The starting design is a nanobody (VHH) modelled against a RelE/StbE family addiction module toxin from Cyanophyceae.

Target sequence: MSYQIEISKSASKQIKKLPVDIQERLESKIQQLALEPRPDGVGKLRNGENRYRIRVGDYRILYHIYDDVLVVTVVRVGHRREVYKDD

Starting binder: QLQLVESGGGLVQAGGSLRLSCTASGRLGSMGWFRQGPGKEREFVASINGSDGSTYYADSVKGRFTISRDNAKNTLYLQMNSLKSEDTAVYYCAKVLFPFAINLYRLPDFVNVWGKGTRVTVSS

Backbone model:
């Protein structure tokens, strides 16, 4: 069963600011969520519902999983030191 | 910065075929083709994933157009068959993010680099 991947405008802008090699690593990892939205090492975030995090080196991908419609929505991407600052 | 140069546009009769090329100054990565017809917004045509070669198409071109690449030549292709008058447009090669998330191709922020475009005119 494959999930559809949606990427928010905010997340895409955050990714676009990163070095190209990091963008490609993030792209590859996000693509894998279509087959397995809860991969090994996933964390469920506190202080909210339906919020998940995966790691790519020093970067974090924050996303929602909607199992009823088979959608994953990437909502934030950033460096581990910065991705939570606006919470 | 990656530079993209399209070629192969021209005048072709309806029902005919045309092959567009896009030569890049460096490694391709994930790439796409877009087009803008007269009086229309720029629209997604096709994309190819740089890592696994998966391809994605707009419904209007499925079965008629084929995106492909030659990584050794840093060249992206669009084979266009069974051309229709509604395919008349300026076609743009682009370096893209997330070729698999086609909901993003309507927003300029998801295209990293645009080519200068090549015009295709399909006459009836």
């Amino acid at each position: 069963m494959s999930y559809q991947i949606e990427i928010s405008k905010s997340a895409s802008k955050q990714i676009k600011k990163l070095p190209v090699d990091i963008q490609e690593r993030l792209e590859s990892k996000i693509q894998q969520l279509a087959l397995e939205p809860r991969p090994d090492g996933v964390g469920k975030l506190r202080n909210g519902e339906n919020r998940y995090r995966i790691r790519v080196g020093d970067y974090r991908i924050l996303y929602h999983i909607y199992d009823d419609v088979l959608v994953v929505t990437v909502v934030r991407v950033g460096h581990r030191r910065e991705v939570y600052k606006d919470d | 910065q990656l530079q993209l140069v399209e070629s192969g546009g021209g005048l072709v009769q309806a029902g005919g075929s045309l092959r567009l090329s896009c030569t890049a100054s460096g490694r391709l990565g994930s790439m796409g083709w877009f087009r803008q017809g007269p009086g229309k917004e720029r629209e997604f045509v096709a994309s190819i994933n740089g890592s696994d070669g998966s391809t994605y198409y707009a419904d209007s071109v499925k079965g008629r157009f084929t995106i492909s690449r030659d990584n050794a030549k840093n060249t992206l292709y669009l084979q266009m068959n069974s051309l229709k008058s509604e395919d008349t447009a300026v076609y743009y090669c682009a370096k893209v993010l997330f070729p698999f998330a086609i909901n993003l191709y309507r927003l300029p922020d998801f295209v990293n680099v645009w080519g200068k475009g090549t015009r295709v005119t399909v006459s009836s």

Residues are numbered sequentially along each chain, not by an antibody scheme. The binder lies across a strand and two helices of the target. From its third loop, CDR3, Phe98 and Phe100 rest among target Ile5, Ile7, Ile15, Glu27, Ile30 and Gln31. The end of that loop follows the target's first helix, which bears Lys9, Ser12, Lys13 and Lys16, while CDR1 and CDR2 make polar contacts with the second. All structures and effects on binding described here come from computation, not experiment.

## Trial 1: S51N+I102R+D109E

S51N+I102R+D109E gives a predicted gain and becomes the current lead. Binder Ile102 has no stable partner, whereas Arg102 lies against target Gln4 and Glu6, forms a salt bridge with the latter and shares a backbone hydrogen bond with target Ile5. Binder Asn103 also reaches that glutamate, and binder Asn51 hydrogen-bonds to target Gln31. Binder Glu109 loses the aspartate's contact with target Lys13 and only grazes Lys16. Engaging the strand plausibly helps, but the credit cannot be divided among the replacements.

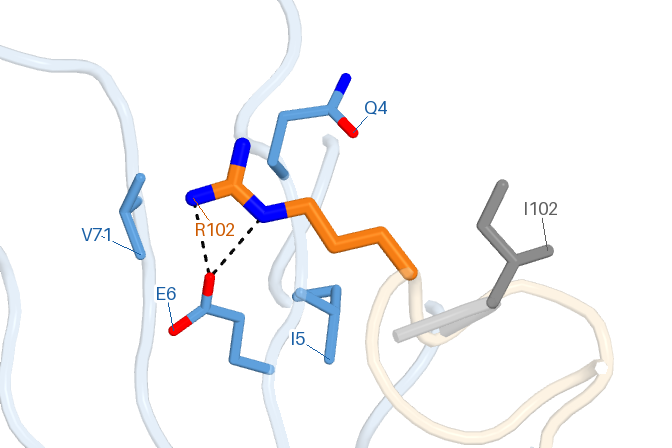
I102R beside target Gln4, Ile5 and Glu6, with the old side chain gray, the new one orange and target residues blue. Throughout, dashed lines are the polar contacts of just the one model drawn; the text goes by what most predictions agree on, which may be fewer bonds.

## Trial 2: R27K

R27K leaves predicted affinity about level and is not kept. In CDR1, Arg27 forms a salt bridge with target Glu24, while lysine, despite its equal charge, finds no lasting partner. This ion pair appears to contribute little.

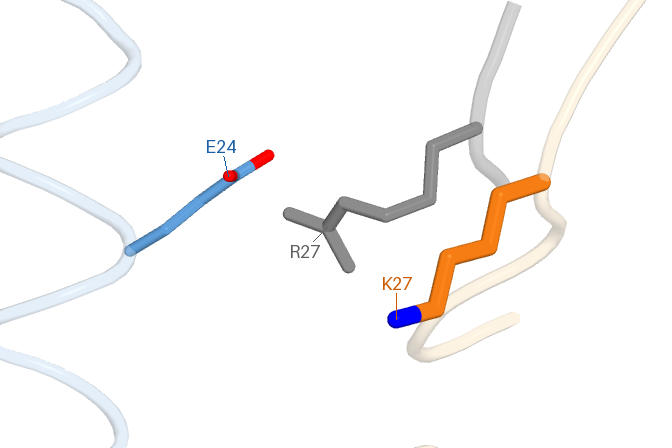
R27K near target Glu24.

## Trial 3: S30G

With S30G, predicted affinity is lower, so serine stays. Binder Ser30 hydrogen-bonds to target Glu27, and glycine has no hydroxyl to offer that carboxylate. The missing bond is a likely cause, though a more flexible CDR1 could also matter.

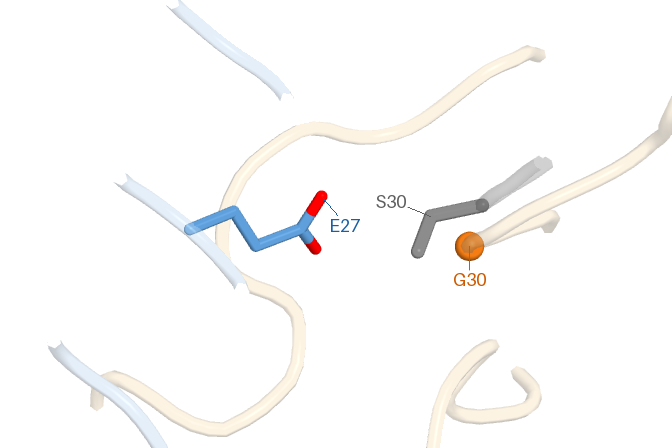
S30G near target Glu27.

## Trial 4: L104N+V111Y

L104N+V111Y brings a large predicted loss and is dropped. In the current lead, Leu104 rests on target Ile7, and binder Val111 makes a backbone hydrogen bond to target Lys16. The variant cannot be placed reliably, so its contacts do not reveal whether the polar amide, the bulky ring or both are responsible.

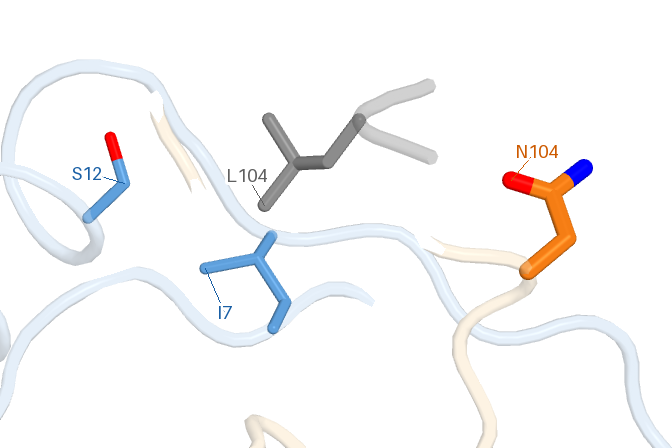
L104N laid onto the earlier design's pose, with target Ile7 and Ser12.

## Trial 5: F100P

F100P lowers predicted affinity sharply and is rejected. Binder Phe100 spans strand and helix, touching target Ile5, Glu27, Ile30 and Gln31. With proline, no dependable binding arrangement emerges. Proline covers less surface and restricts the backbone, either of which could unseat the loop.

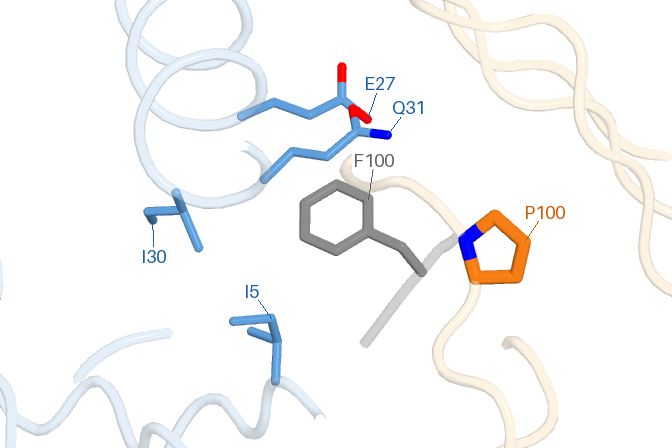
F100P laid onto the earlier design's pose, among target Ile5, Glu27, Ile30 and Gln31.

## Trial 6: R102K

Predicted affinity is essentially unchanged by R102K, and arginine remains. Lysine loses the salt bridge to target Glu6 and the backbone bond, only brushing target Gln4 and Ile5. Meanwhile, binder Asn51 gains contact with target Ser28. The retained positive charge may help, but the contacts do not fully explain this tolerance.

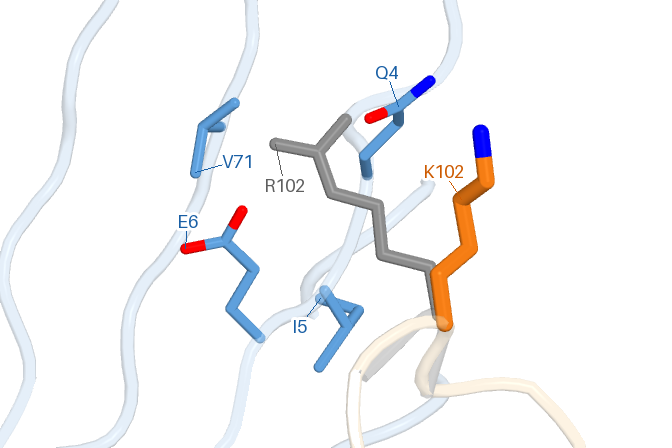
R102K beside target Gln4, Ile5 and Glu6.

## Trial 7: N49H+L97H+V111D

N49H+L97H+V111D produces a large predicted loss, and the current lead stands. Its Asn49 hydrogen-bonds to target Gln31, its Leu97 lies against target Gln23 and Glu27, and its Val111 backbone bonds to target Lys16. The variant has no trustworthy placement, and the loss cannot be assigned to any one replacement.

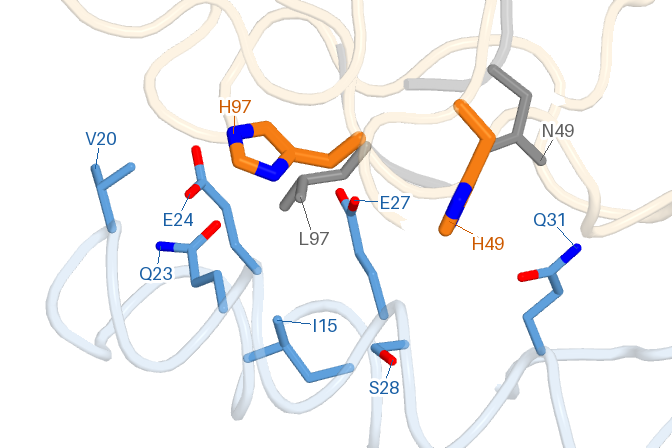
L97H and N49H with target residues including Gln23, Glu27 and Gln31.

## Trial 8: F110D

F110D raises predicted affinity and is carried forward. Binder Phe110 leans on target Ser12 and Lys16, which aspartate only skims, so closer packing is not the explanation. A negative charge may instead suit this lysine-rich helix, since electrostatic attraction needs no direct contact.

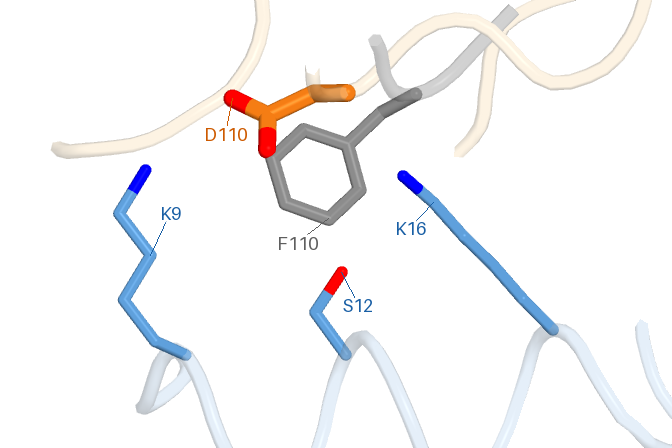
F110D near target Lys9, Ser12 and Lys16.

## Trial 9: N49H+F100V+R102K

Predicted affinity is far lower with N49H+F100V+R102K, which is discarded. The replacements alter the binder's partners for target Gln31, the isoleucine patch and Glu6, and no reliable complex results. Because R102K alone was neutral, suspicion falls on the histidine or on valine's shorter reach across the patch.

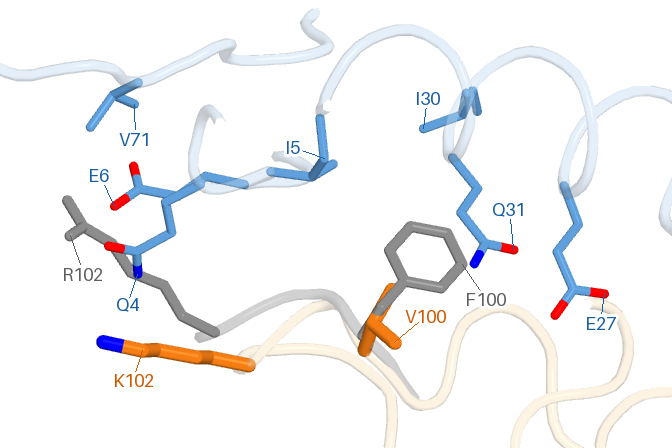
F100V and R102K with target residues including Ile5, Glu6, Ile30 and Gln31.

## Trial 10: R102Y

R102Y gives a predicted loss and is not adopted. Tyrosine still lies along the target strand and keeps the backbone bond to its Ile5, but a hydrogen bond replaces the salt bridge to target Glu6. A neutral, rigid ring seems a poorer match for this acidic site than a flexible cation.

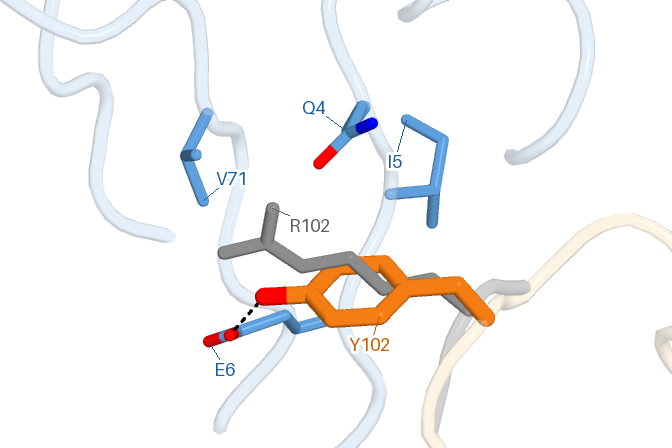
R102Y beside target Gln4, Ile5 and Glu6.

## Trial 11: F100N

F100N causes a large predicted loss, so phenylalanine is retained. The original ring sits against target Ile5 and Ile30, whereas the variant's position on the target is uncertain. A small amide that favors water is probably a poor cover for these hydrocarbon side chains.

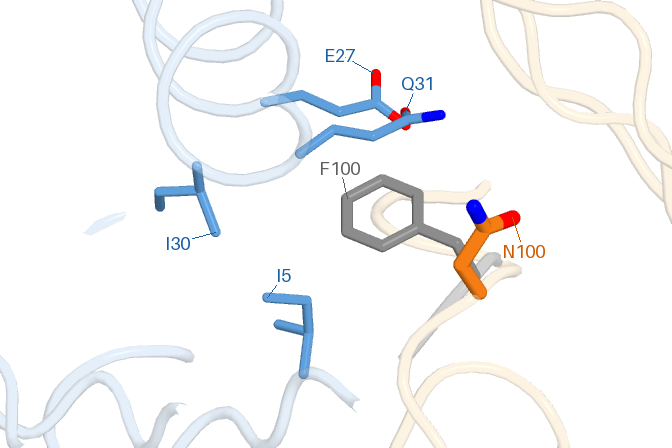
F100N among target Ile5, Glu27, Ile30 and Gln31.

## Trial 12: A101N

With A101N, predicted affinity falls, and alanine stays. Binder Ala101 fits against target Ile5 and Ile7. Asparagine touches only the latter, adding a hydrogen bond to its backbone. Binder Leu104 also loses contact with target Ile7, although binder Asp110 gains a salt bridge to target Lys16. The new polar bonds apparently do not repay the lost nonpolar packing.

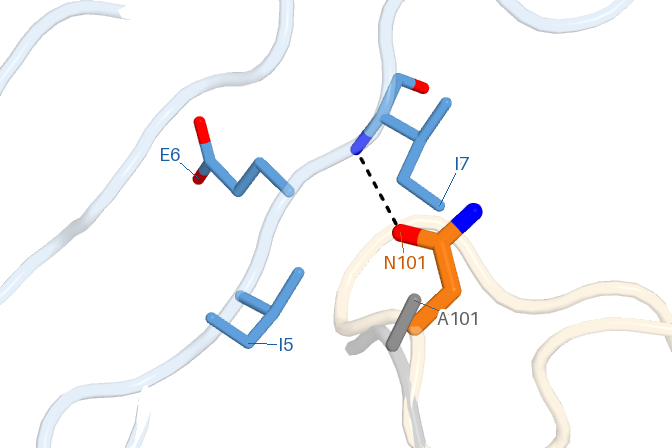
A101N beside target Ile5, Glu6 and Ile7.

## Trial 13: F98R

F98R makes predicted affinity much lower and is set aside. Binder Phe98 nestles among target Ile7, Ile15, Glu27 and Ile30, with a backbone hydrogen bond to the glutamate. Arginine yields no credible pose, perhaps because burying a charge among isoleucines is costly even with an acid nearby.

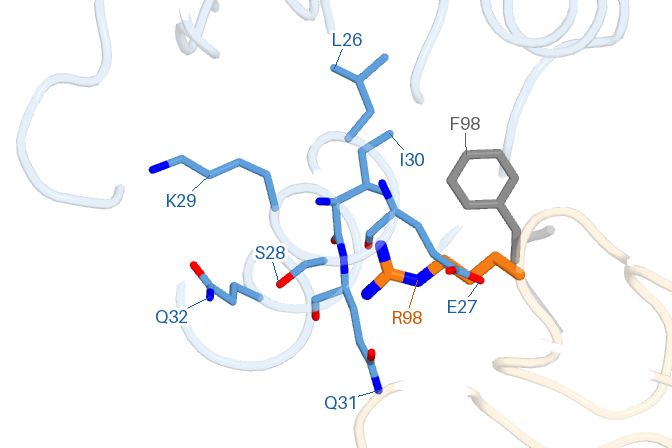
F98R laid onto the earlier design's pose, with target Leu26 through Gln32.

## Trial 14: L104Y+Y105D

L104Y+Y105D yields a predicted gain, and both replacements enter the current lead. Binder Tyr104 gives up leucine's contact with target Ile7, and binder position 105 has no persistent partner before or after. The contacts do not explain the result, though loop shape or added negative charge might.

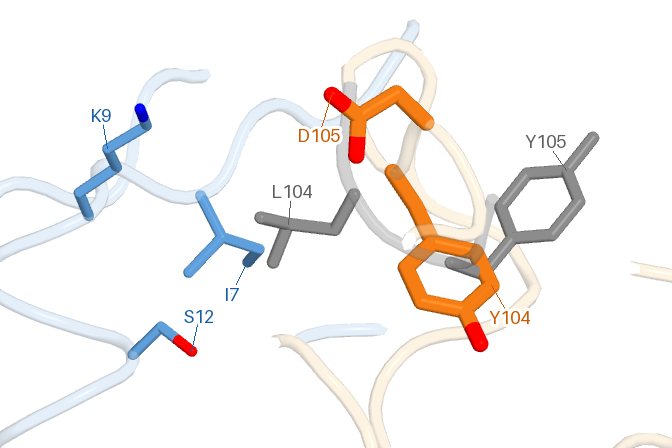
L104Y and Y105D with target Ile7, Lys9 and Ser12.

## Trial 15: F100R

F100R results in a large predicted loss and is rejected. Without the ring that covers target Ile5 and Ile30, the binder again has no well-defined placement. Proline, asparagine and arginine all fare badly here, suggesting a need for broad nonpolar surface that length alone cannot meet.

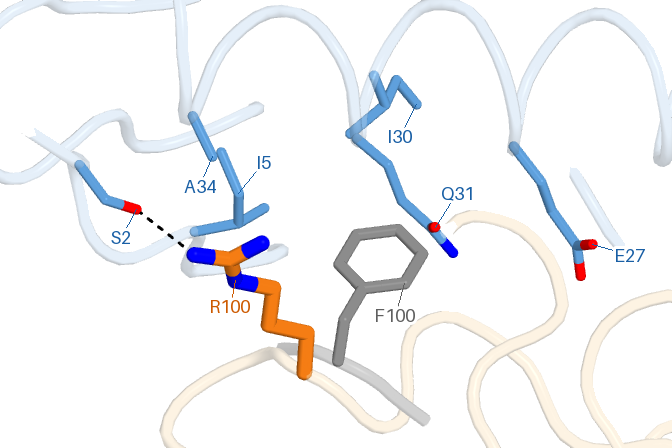
F100R with target residues including Ile5, Glu27, Ile30 and Gln31.

## Trial 16: D52V+R102Q

For D52V+R102Q, predicted affinity is far lower, and neither replacement is kept. In CDR2, valine cannot reproduce the hydrogen bond from Asp52 to target Gln31. Binder Gln102 keeps the backbone bond to target Ile5 but loses arginine's packing and salt bridge. Elsewhere, binder Asn51 leaves target Ser28, and binder Asp110 pairs with target Lys16. Either weakened site could account for the loss.

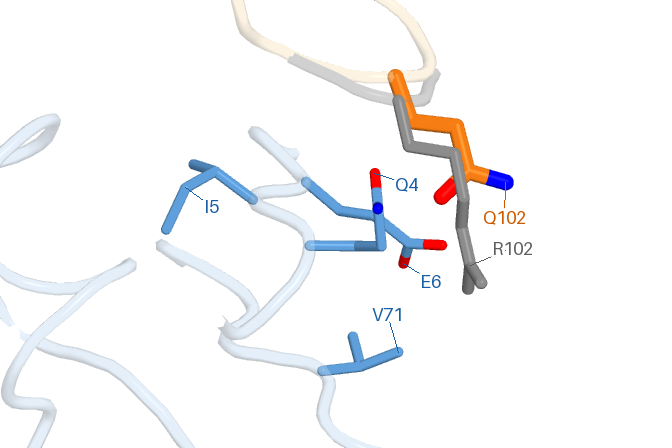
R102Q beside target Gln4, Ile5 and Glu6.

## Trial 17: R102G

R102G leads to a large predicted loss, leaving the current lead in place. Glycine removes the side chain that meets target Gln4 and Glu6, and the complex can no longer be modelled with confidence. The backbone bond to the strand may depend on a side chain to steady it.

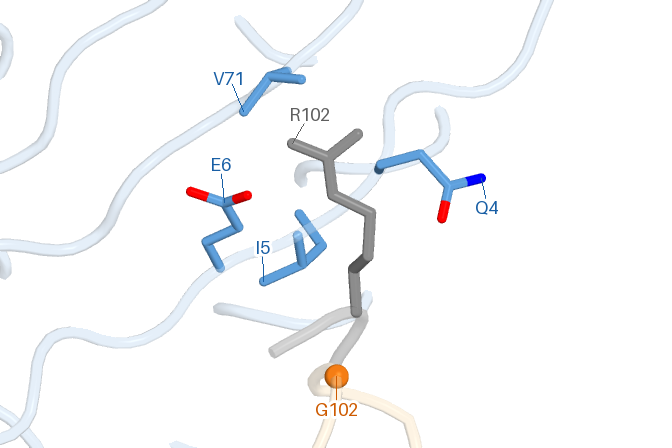
R102G laid onto the earlier design's pose, with target Gln4, Ile5 and Glu6.

## Trial 18: R102I+R106D+D110F

R102I+R106D+D110F makes little difference to predicted affinity and is not carried forward. Binder Ile102 lacks the salt bridge but preserves the backbone bond and the packing against target Gln4 and Glu6. Binder position 106, previously unengaged, makes a backbone hydrogen bond to target Lys9. Binder Phe110 reaches target Ile7, Ser12 and Ile15, where aspartate only grazed target Lys16. Binder Leu97 and Glu109 add contacts with target Glu24 and Ser12, respectively. Gains and losses may cancel, but in this combination the salt bridge is dispensable.

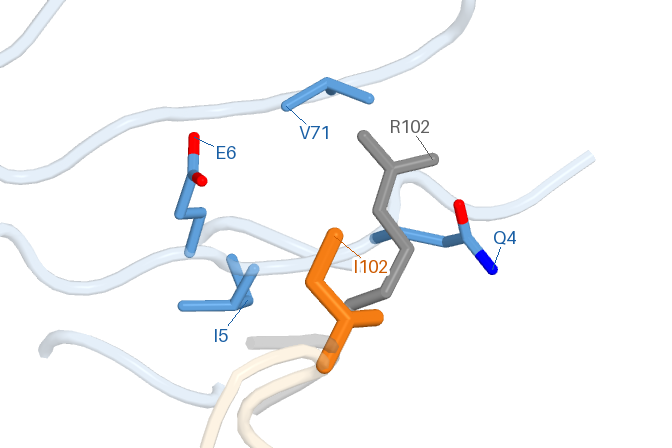
R102I beside target Gln4, Ile5 and Glu6.

## Trial 19: V111D

Predicted affinity is higher with V111D, which joins the current lead. Both valine and aspartate barely reach target Lys16, but the binder shifts. Its Asn49 and Asn51 release target Gln31, the former bonding to the backbone of target Glu24 and the latter moving from target Ser28 to Glu24 and Arg25. Attraction to the basic helix or the reseating of CDR2 may explain the gain. The loss in trial 7 thus probably involved the histidines, although the background differed.

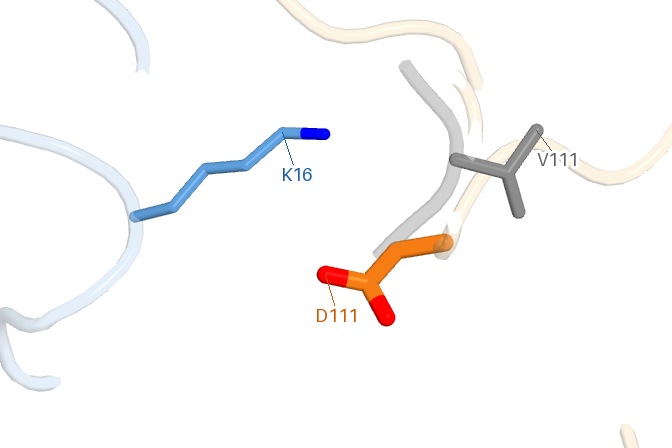
V111D near target Lys16.

## The resulting design

The best design carries S51N+I102R+L104Y+Y105D+D109E+F110D+V111D. Its predicted affinity is far higher than at the start, and its interface is modelled with confidence.

Final binder: QLQLVESGGGLVQAGGSLRLSCTASGRLGSMGWFRQGPGKEREFVASINGNDGSTYYADSVKGRFTISRDNAKNTLYLQMNSLKSEDTAVYYCAKVLFPFARNYDRLPEDDNVWGKGTRVTVSS

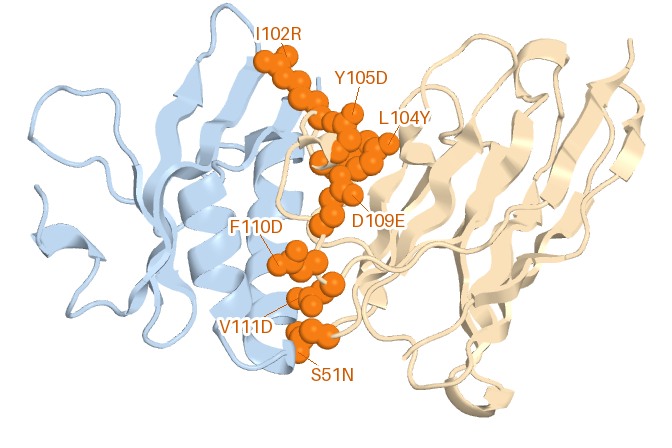
The final complex, with the target pale blue, the binder pale orange and side chains that differ from the start as orange spheres.

## What this target wants

The predictions favor large nonpolar side chains on the target's isoleucine patch, supplied by binder Phe98 and Phe100, with small Ala101 alongside. They also favor a backbone bond from binder position 102 to target Ile5, supported by a side chain lying over target Gln4 and Glu6. Arginine serves well, lysine is tolerated even without that bond, and isoleucine holds level alongside other replacements.

Around this core, the predictions favor small polar binder residues facing the second helix, notably Ser30 opposite target Glu27. Aspartates at binder positions 110 and 111 suit the lysine-rich helix despite little direct contact. The binder replacements to avoid are arginine at 98, proline or polar residues at 100, asparagine at 101, tyrosine at 102, and glycine at 30 or 102.